A nanobody against antibiotic biosynthesis monooxygenase, mutation by mutation

An arginine stands among the alanines of a helix in antibiotic biosynthesis monooxygenase, from Actinomycetes, offering both a charged tip for hydrogen bonds and a long stem to lean against. That helix, a neighbouring strand and nearby loops formed the site for a 114-residue nanobody. Nothing here was measured: every structure and outcome came from computational prediction.

Target sequence: MSIVTVLDITFIADKAEEALGLFDDILVATRAFEGCEGVDVLVQQDDKTRVLVIERWASIEADTAYRAWRASEGPSPLAAYIAAAPTVRFFDPR

Starting nanobody: QVQLVETGGGLVQPGGSLRLSCTASGFSFSGQYVTWYRQAPGKQRELVAVINVVGGVTNYTDSVRGRFTISRDNTKNMVYLQMNSLKPEDTAVYYCNVGLLDSWGQGTQVTVSS

Modelled complex:
């Protein structure tokens, strides 16, 4: 069952542009991961530190396997650019 | 300030069991992927288990699959690692972490020795 994950990220204020550039590089492997159906990055118009990441996954198991794979790679370079863990919500496509 | 506290470690014989606990201050585990890692002396930290935001769905490193169970109780802001059939190779300091944060607790020592 396909799912959509929405990550709500707040970048550290003076690091947001650099963080988005790094994130573009990170997302290459994300989009290639088995079960990933696409990723969109949305930057809030009136606060460039607030970003939504819309990920489409073929299944919740695929999403979980992806998270395990990233965890097994060691620390994410993006971690230095955020002050708090992103929040994540799951949605069913309609 | 985000803090993670791991408890429940100890000395056990091979074949024994332990239940580790992870709690957080400064935020809620609700809305977070939660991961257990372990690090043995002289080795790199390695993945043990991940639990998804929406309960139930988990993933494990191969060496612990079938022996360890990660679970969560969002009402208590707790995440657990039940470790059964422990082996000497499981000896390590165990850590929990969330999402993309690079903020670590002190960990809890697990020692499996006869």
């Amino acid at each position: 069952m396909s799912i959509v994950t929405v990550l709500d990220i707040t970048f550290i204020a003076d690091k947001a542009e650099e963080a988005l550039g790094l994130f573009d590089d990170i997302l290459v492997a994300t989009r290639a991961f088995e079960g990933c159906e696409g990723v969109d990055v949305l930057v809030q118009q009136d606060d460039k530190t607030r970003v939504l990441v819309i990920e489409r996954w073929a299944s919740i198991e695929a999403d979980t396997a992806y998270r395990a794979w990233r965890a097994s790679e060691g620390p994410s370079p993006l971690a230095a650019y955020i002050a708090a863990a992103p929040t994540v919500r799951f949605f069913d496509p309609r | 300030q985000v803090q993670l506290v791991e408890t429940g470690g100890g000395l056990v014989q091979p074949g024994g069991s332990l239940r580790l606990s992870c709690t957080a201050s400064g935020f809620s585990f609700s809305g977070q992927y939660v991961t257990w890692y372990r690090q043995a002396p002289g080795k790199q930290r390695e993945l043990v288990a991940v639990i998804n935001v929406v309960g139930g769905v988990t993933n494990y490193t191969d060496s612990v699959r079938g022996r360890f169970t990660i679970s969560r109780d969002n009402t208590k802001n707790m995440v657990y690692l039940q470790m059964n059939s422990l082996k000497p190779e499981d000896t390590a300091v165990y850590y929990c972490n969330v999402g993309l944060l690079d903020s670590w607790g002190q960990g809890t020592q697990v020692t499996v020795s006869s």

Residues are numbered sequentially along each chain, without an antibody numbering scheme. Every mutation was in the nanobody, and each variant was built on the best design so far and compared with it.

The first variant combined Gly31 to Phe in CDR1 with Leu101 to Gly in CDR3, and was predicted to destabilize the complex severely. Gly31 had made a backbone-to-backbone hydrogen bond with the target's strand at Val88, while Leu101 had rested on target Ala84 and Ala85. The variant had no reliable binding pose, and either mutation could have been responsible.

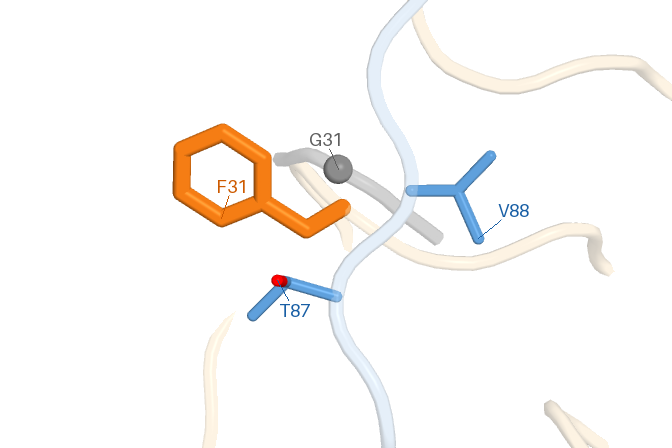
Gly31 to Phe near target Thr87 and Val88, with the old side chain in gray, the new one in orange and the target's residues in blue. The close-ups each come from a single predicted structure, whose polar contacts are dashed; the text follows the consensus of the predictions, so the two can differ.

Tyr33 to Ile, in CDR1, was also predicted to be strongly destabilizing. The tyrosine had bridged helix and strand, hydrogen bonding to the target's Asp63 and Arg67 while lying against them, Val88 and Phe90. Isoleucine is shorter and has no hydroxyl, which may explain why no convincing pose emerged.

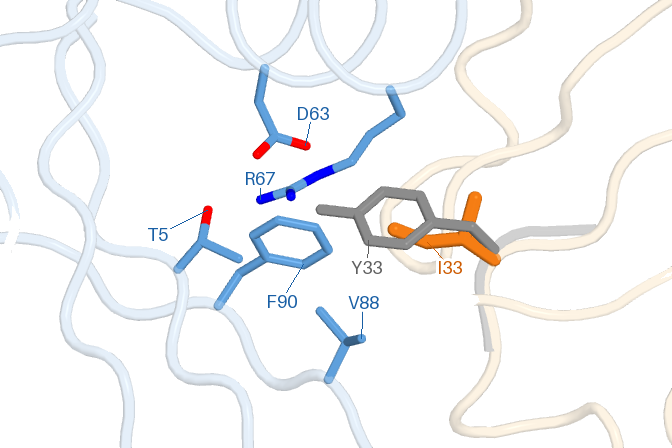
Tyr33 to Ile beside target Asp63, Arg67, Val88 and Phe90.

Pairing Asn52 to Gly in CDR2 with Leu100 to Phe in CDR3 destabilized the predicted complex. Asn52 had hydrogen bonded to target Asp63 and Thr64 and touched Ile60 and Phe90; glycine kept none of this. Phe100 retained the leucine's contacts with target Ile82 and Pro86 but missed Leu78. New framework contacts with target Ala71 evidently did not compensate.

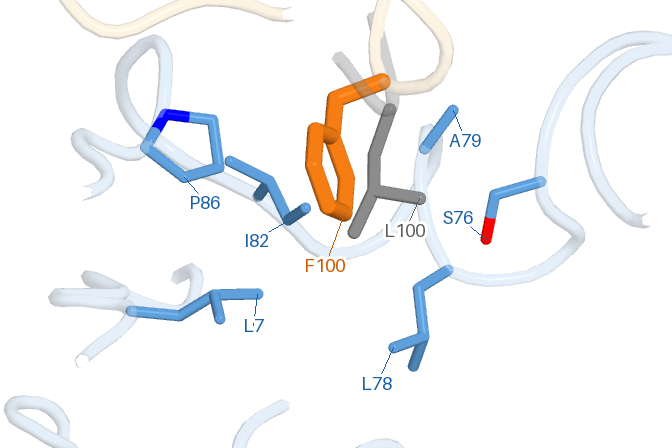
Leu100 to Phe near target Leu78, Ile82 and Pro86.

Val53 to Ala, in CDR2, brought a large predicted loss of stability. Valine had nestled against the target's Val88 and Phe90, whereas alanine only grazed Phe90, and the nanobody's Asn52 lost touch with target Ile60. This hydrophobic patch on the strand seemed to need more than a methyl group to cover it.

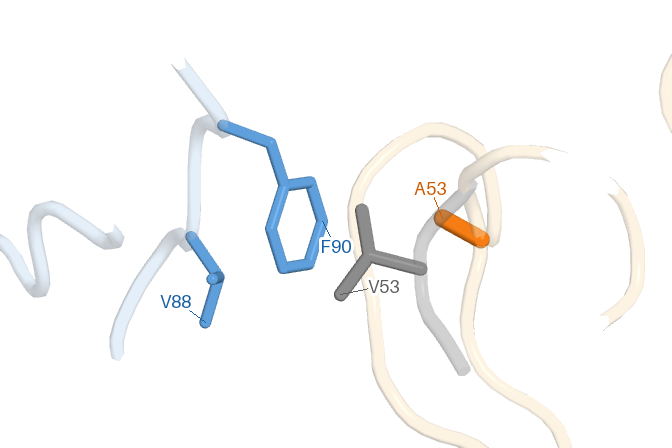
Val53 to Ala opposite target Val88 and Phe90.

Tyr33 to Val together with Leu101 to Met was predicted to destabilize the complex. Val33 lost the tyrosine's hydrogen bonds and only brushed target Arg67 and Val88. Met101 kept target Ala84 and Ala85 and added Pro86. The drop was milder than with isoleucine at position 33, though the methionine's part in that was not isolated.

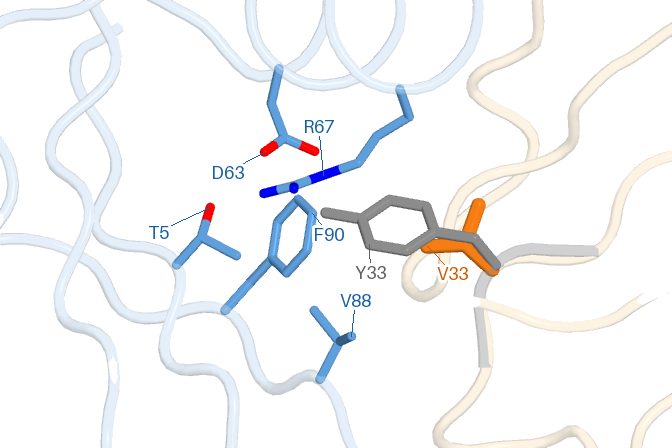
Tyr33 to Val among target Asp63, Arg67, Val88 and Phe90.

With Tyr33 to Met, the complex was predicted to be far less stable. The nanobody found no dependable pose. Methionine is long and flexible, but offers neither a flat ring nor a hydrogen bond donor for the target's Asp63.

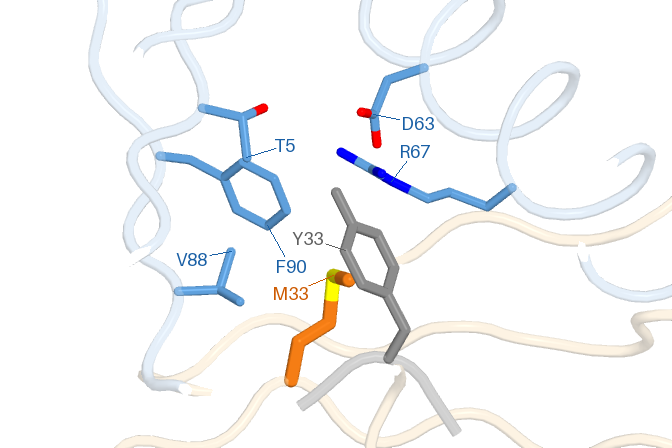
Tyr33 to Met facing target Asp63, Arg67, Val88 and Phe90.

Tyr33 to Asn likewise destabilized the modelled complex sharply. Asparagine can form hydrogen bonds, but is probably too short to span helix and strand, and again the pose was uncertain. Together, these replacements suggested that the position needed tyrosine's combination of reach, ring and polar tip.

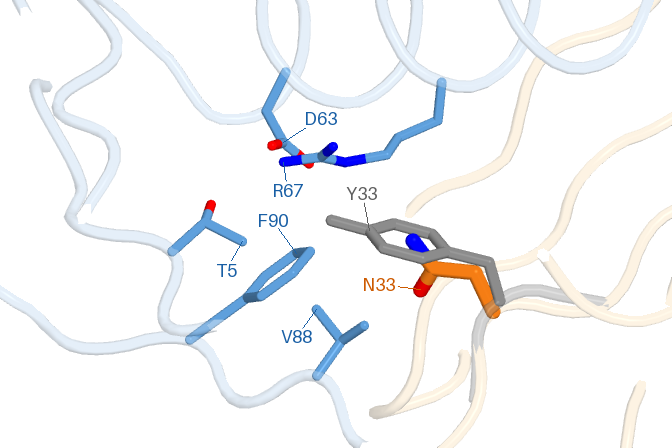
Tyr33 to Asn near target Asp63, Arg67, Val88 and Phe90.

Val57 to Asp, in CDR2, was predicted to destabilize the complex greatly. Valine had sat against the target's helix at Ile60, Glu61 and Thr64, and the variant could not be placed with confidence. A negative charge beside Glu61, on a partly hydrophobic surface, was a plausible cause.

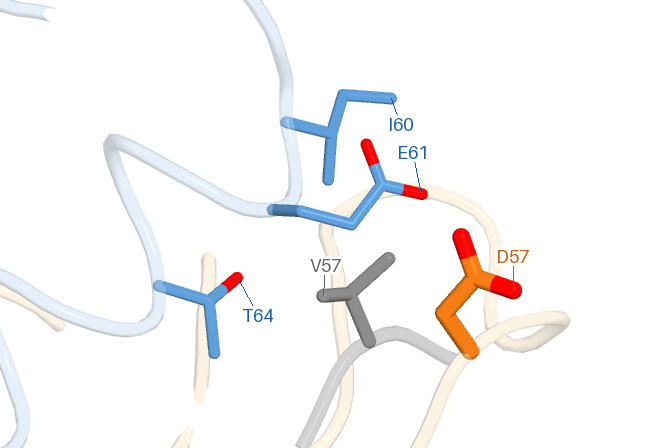
Val57 to Asp beside target Ile60, Glu61 and Thr64.

Changing Gln32 to Phe in CDR1 produced a steep fall in predicted stability. Glutamine had hydrogen bonded to the backbone of target Pro86, which a phenyl ring cannot do, and the ring settled on Ala85 instead. The nanobody's Asn52 also lost its hydrogen bonds and Tyr33 its packing against target Asp63, suggesting that Gln32 helped position both loops.

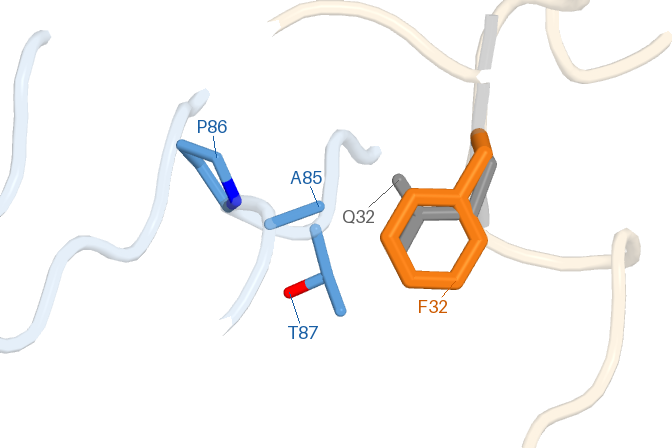
Gln32 to Phe near target Ala85, Pro86 and Thr87.

Gly99 to Tyr, in CDR3, was predicted to stabilize the complex. Glycine had made no lasting contact, but tyrosine reached the target's Leu7 and Arg67 and hydrogen bonded to the arginine. It apparently filled unused space with chemistry suited to both a hydrophobic and a charged neighbour. This became the best design so far.

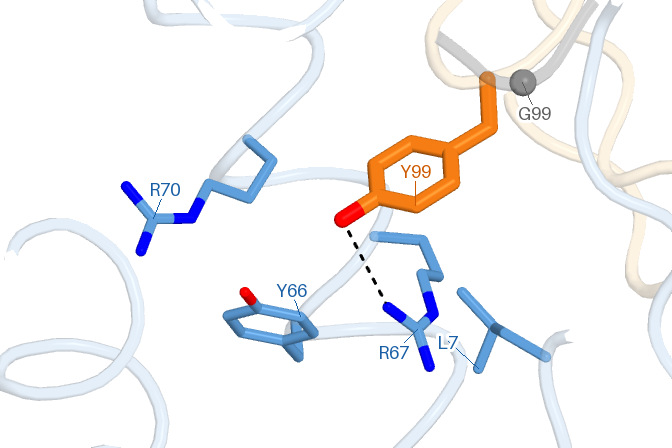
Gly99 to Tyr among target Leu7, Tyr66, Arg67 and Arg70.

Leu101 to Met, now tried without a partner mutation, left predicted stability about the same. With Tyr99 in place, the leucine only skimmed target Ala85. Methionine made fuller contact there, but the nanobody's Leu100 slipped off target Leu78, perhaps cancelling the gain. Leucine stayed.

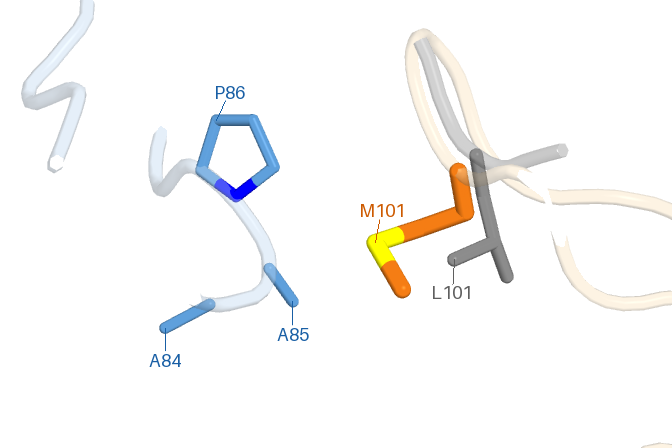
Leu101 to Met beside target Ala84, Ala85 and Pro86.

Two CDR2 mutations, Val53 to Lys and Thr58 to Leu, were predicted to destabilize the complex heavily. No trustworthy pose remained. Thr58 had scarcely met target Thr64, so a charge aimed at the hydrophobic Val88 and Phe90 was the likelier cause, although the mutations were not separated.

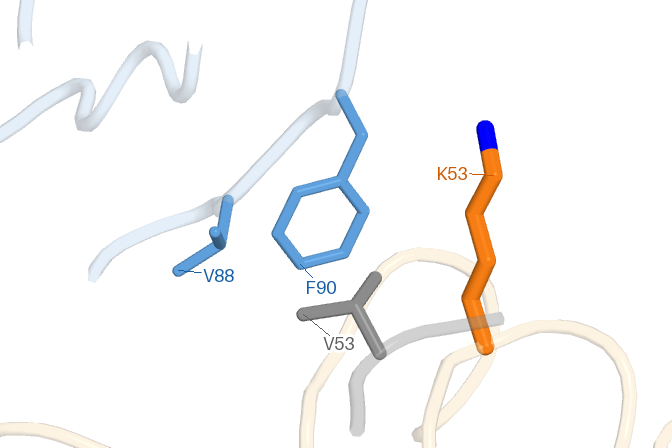
Val53 to Lys opposite target Val88 and Phe90.

Combining Gln32 to Asp with Tyr99 to His made the predicted complex much less stable. Aspartate cannot donate a hydrogen bond to the backbone of target Pro86, and histidine has less reach than the tyrosine that met Leu7 and Arg67. Without a credible pose, their shares of the loss remained unclear.

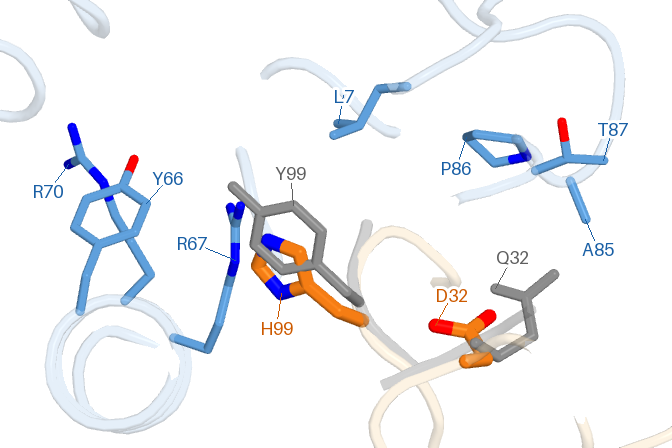
Tyr99 to His and Gln32 to Asp, with target Leu7, Arg67, Ala85 and Pro86.

Thr35 to Phe, in CDR1, stabilized the complex in the prediction. Threonine had hardly reached target Ala71, while phenylalanine lay against both Ala71 and Arg67. The small alanine probably left room for a ring on the helix. The nanobody's Leu47 also gained contact with Ala71, though Leu100 lost target Leu78. Phe35 joined Tyr99 in the best design so far.

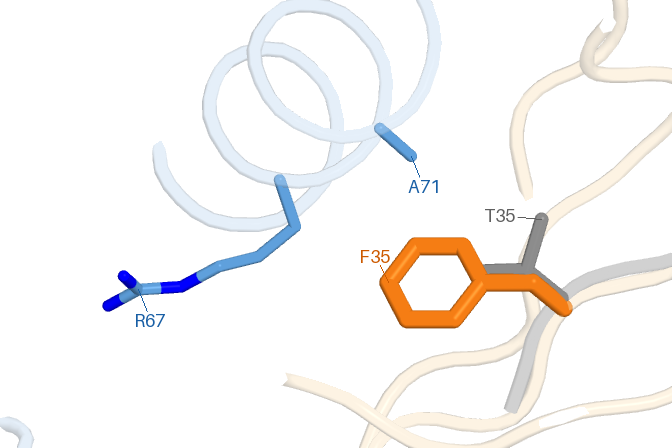
Thr35 to Phe beside target Arg67 and Ala71.

Gly31 to Met in CDR1 and Asn59 to Ile in CDR2 were together predicted to stabilize the complex. Met31 preserved the backbone hydrogen bond to target Val88 and laid its side chain along Thr87 and Arg89, so glycine was not required there. Ile59 extended the asparagine's contact with target Ala68 to Thr64 and Ala65, and Leu100 regained target Leu78. Added nonpolar packing probably helped, but neither mutation could be credited alone. Both were carried forward.

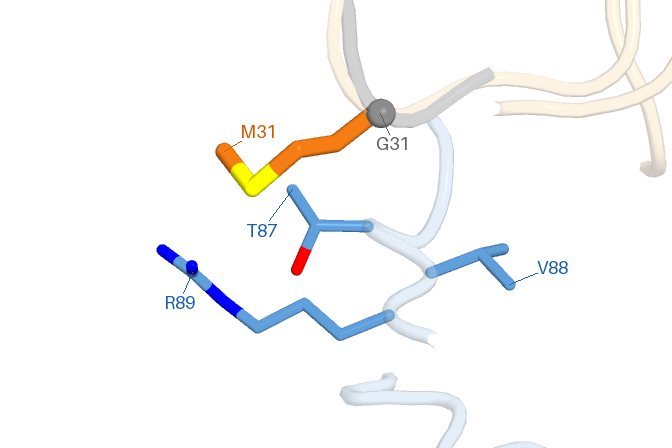
Gly31 to Met along target Thr87, Val88 and Arg89.

For Phe35 to Asn with Leu101 to Ile, the prediction was a large destabilization. Asn35 left target Arg67 and barely reached Ala71, much like the original threonine. Ile101 touched target Ala85, where leucine no longer held steady contact, and other contacts shifted, with Tyr33 losing its packing on target Asp63. Removing the ring was the likelier cause, given its earlier benefit.

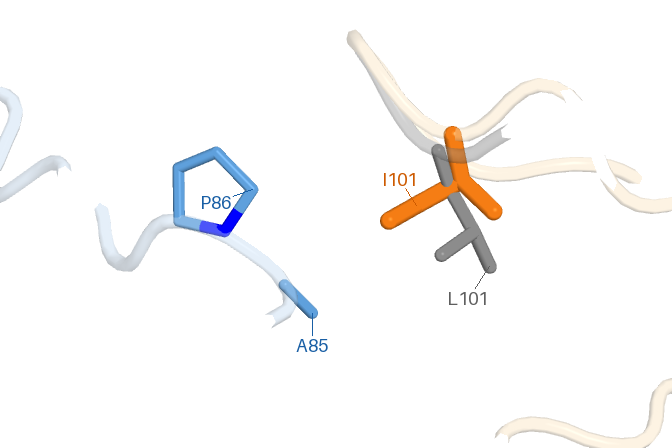
Leu101 to Ile near target Ala85 and Pro86.

Phe29 to Leu in CDR1 with Val54 to Ala in CDR2 had little effect on predicted stability. Neither side chain at position 29 engaged the target steadily, and Ala54 still touched target Phe90, although Leu100 lost target Leu78. Position 54 thus appeared less demanding than position 53. Neither mutation was kept.

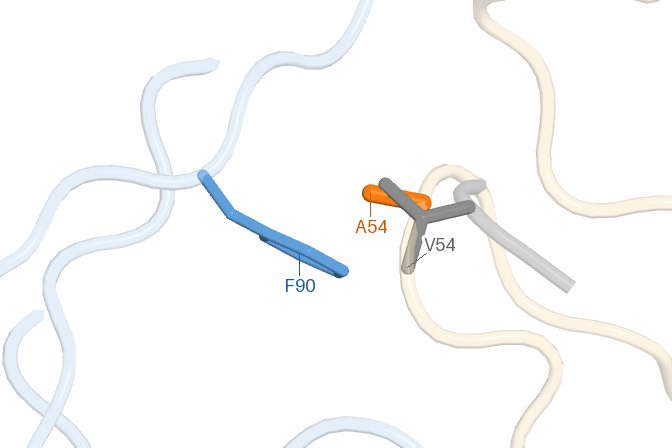
Val54 to Ala beside target Phe90.

The best design overall carried Gly31 to Met, Thr35 to Phe, Asn59 to Ile and Gly99 to Tyr. It was predicted to form a far more stable complex than the starting nanobody, with a confidently modelled interface.

Final nanobody: QVQLVETGGGLVQPGGSLRLSCTASGFSFSMQYVFWYRQAPGKQRELVAVINVVGGVTIYTDSVRGRFTISRDNTKNMVYLQMNSLKPEDTAVYYCNVYLLDSWGQGTQVTVSS

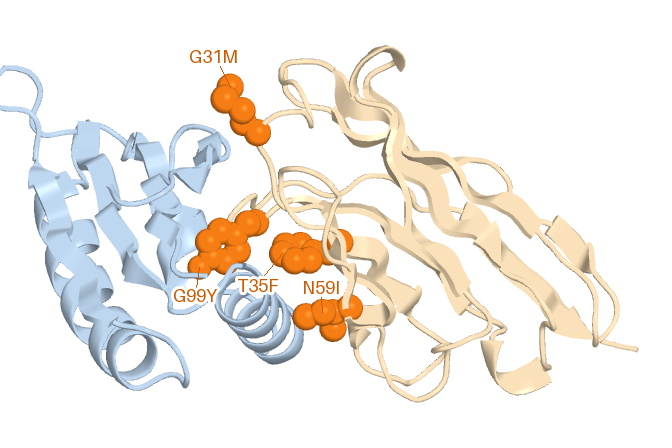
The final complex, with the target in pale blue, the nanobody in pale orange and side chains that differ from the start as orange spheres.

Against this target, the predictions favored surrounding its Arg67 with aromatic rings: the nanobody's Tyr33 and Tyr99 for packing and hydrogen bonds, and Phe35 to cover Ala71 as well. Along the target's strand and adjoining loop, they favored a backbone hydrogen bond from position 31 to Val88, a donor such as Gln32 for Pro86, and a hydrophobic side chain such as Val53 on Val88 and Phe90. Nonpolar Val57 and Ile59 suited the target's helix, and Leu100 suited its Leu78, Ile82 and Pro86. Nanobody positions 29, 54 and 101 tolerated some conservative changes. The predictions argued against replacing Tyr33 or Gln32, shrinking Val53 or Phe35, and placing a charge at position 57 or, less certainly, position 53.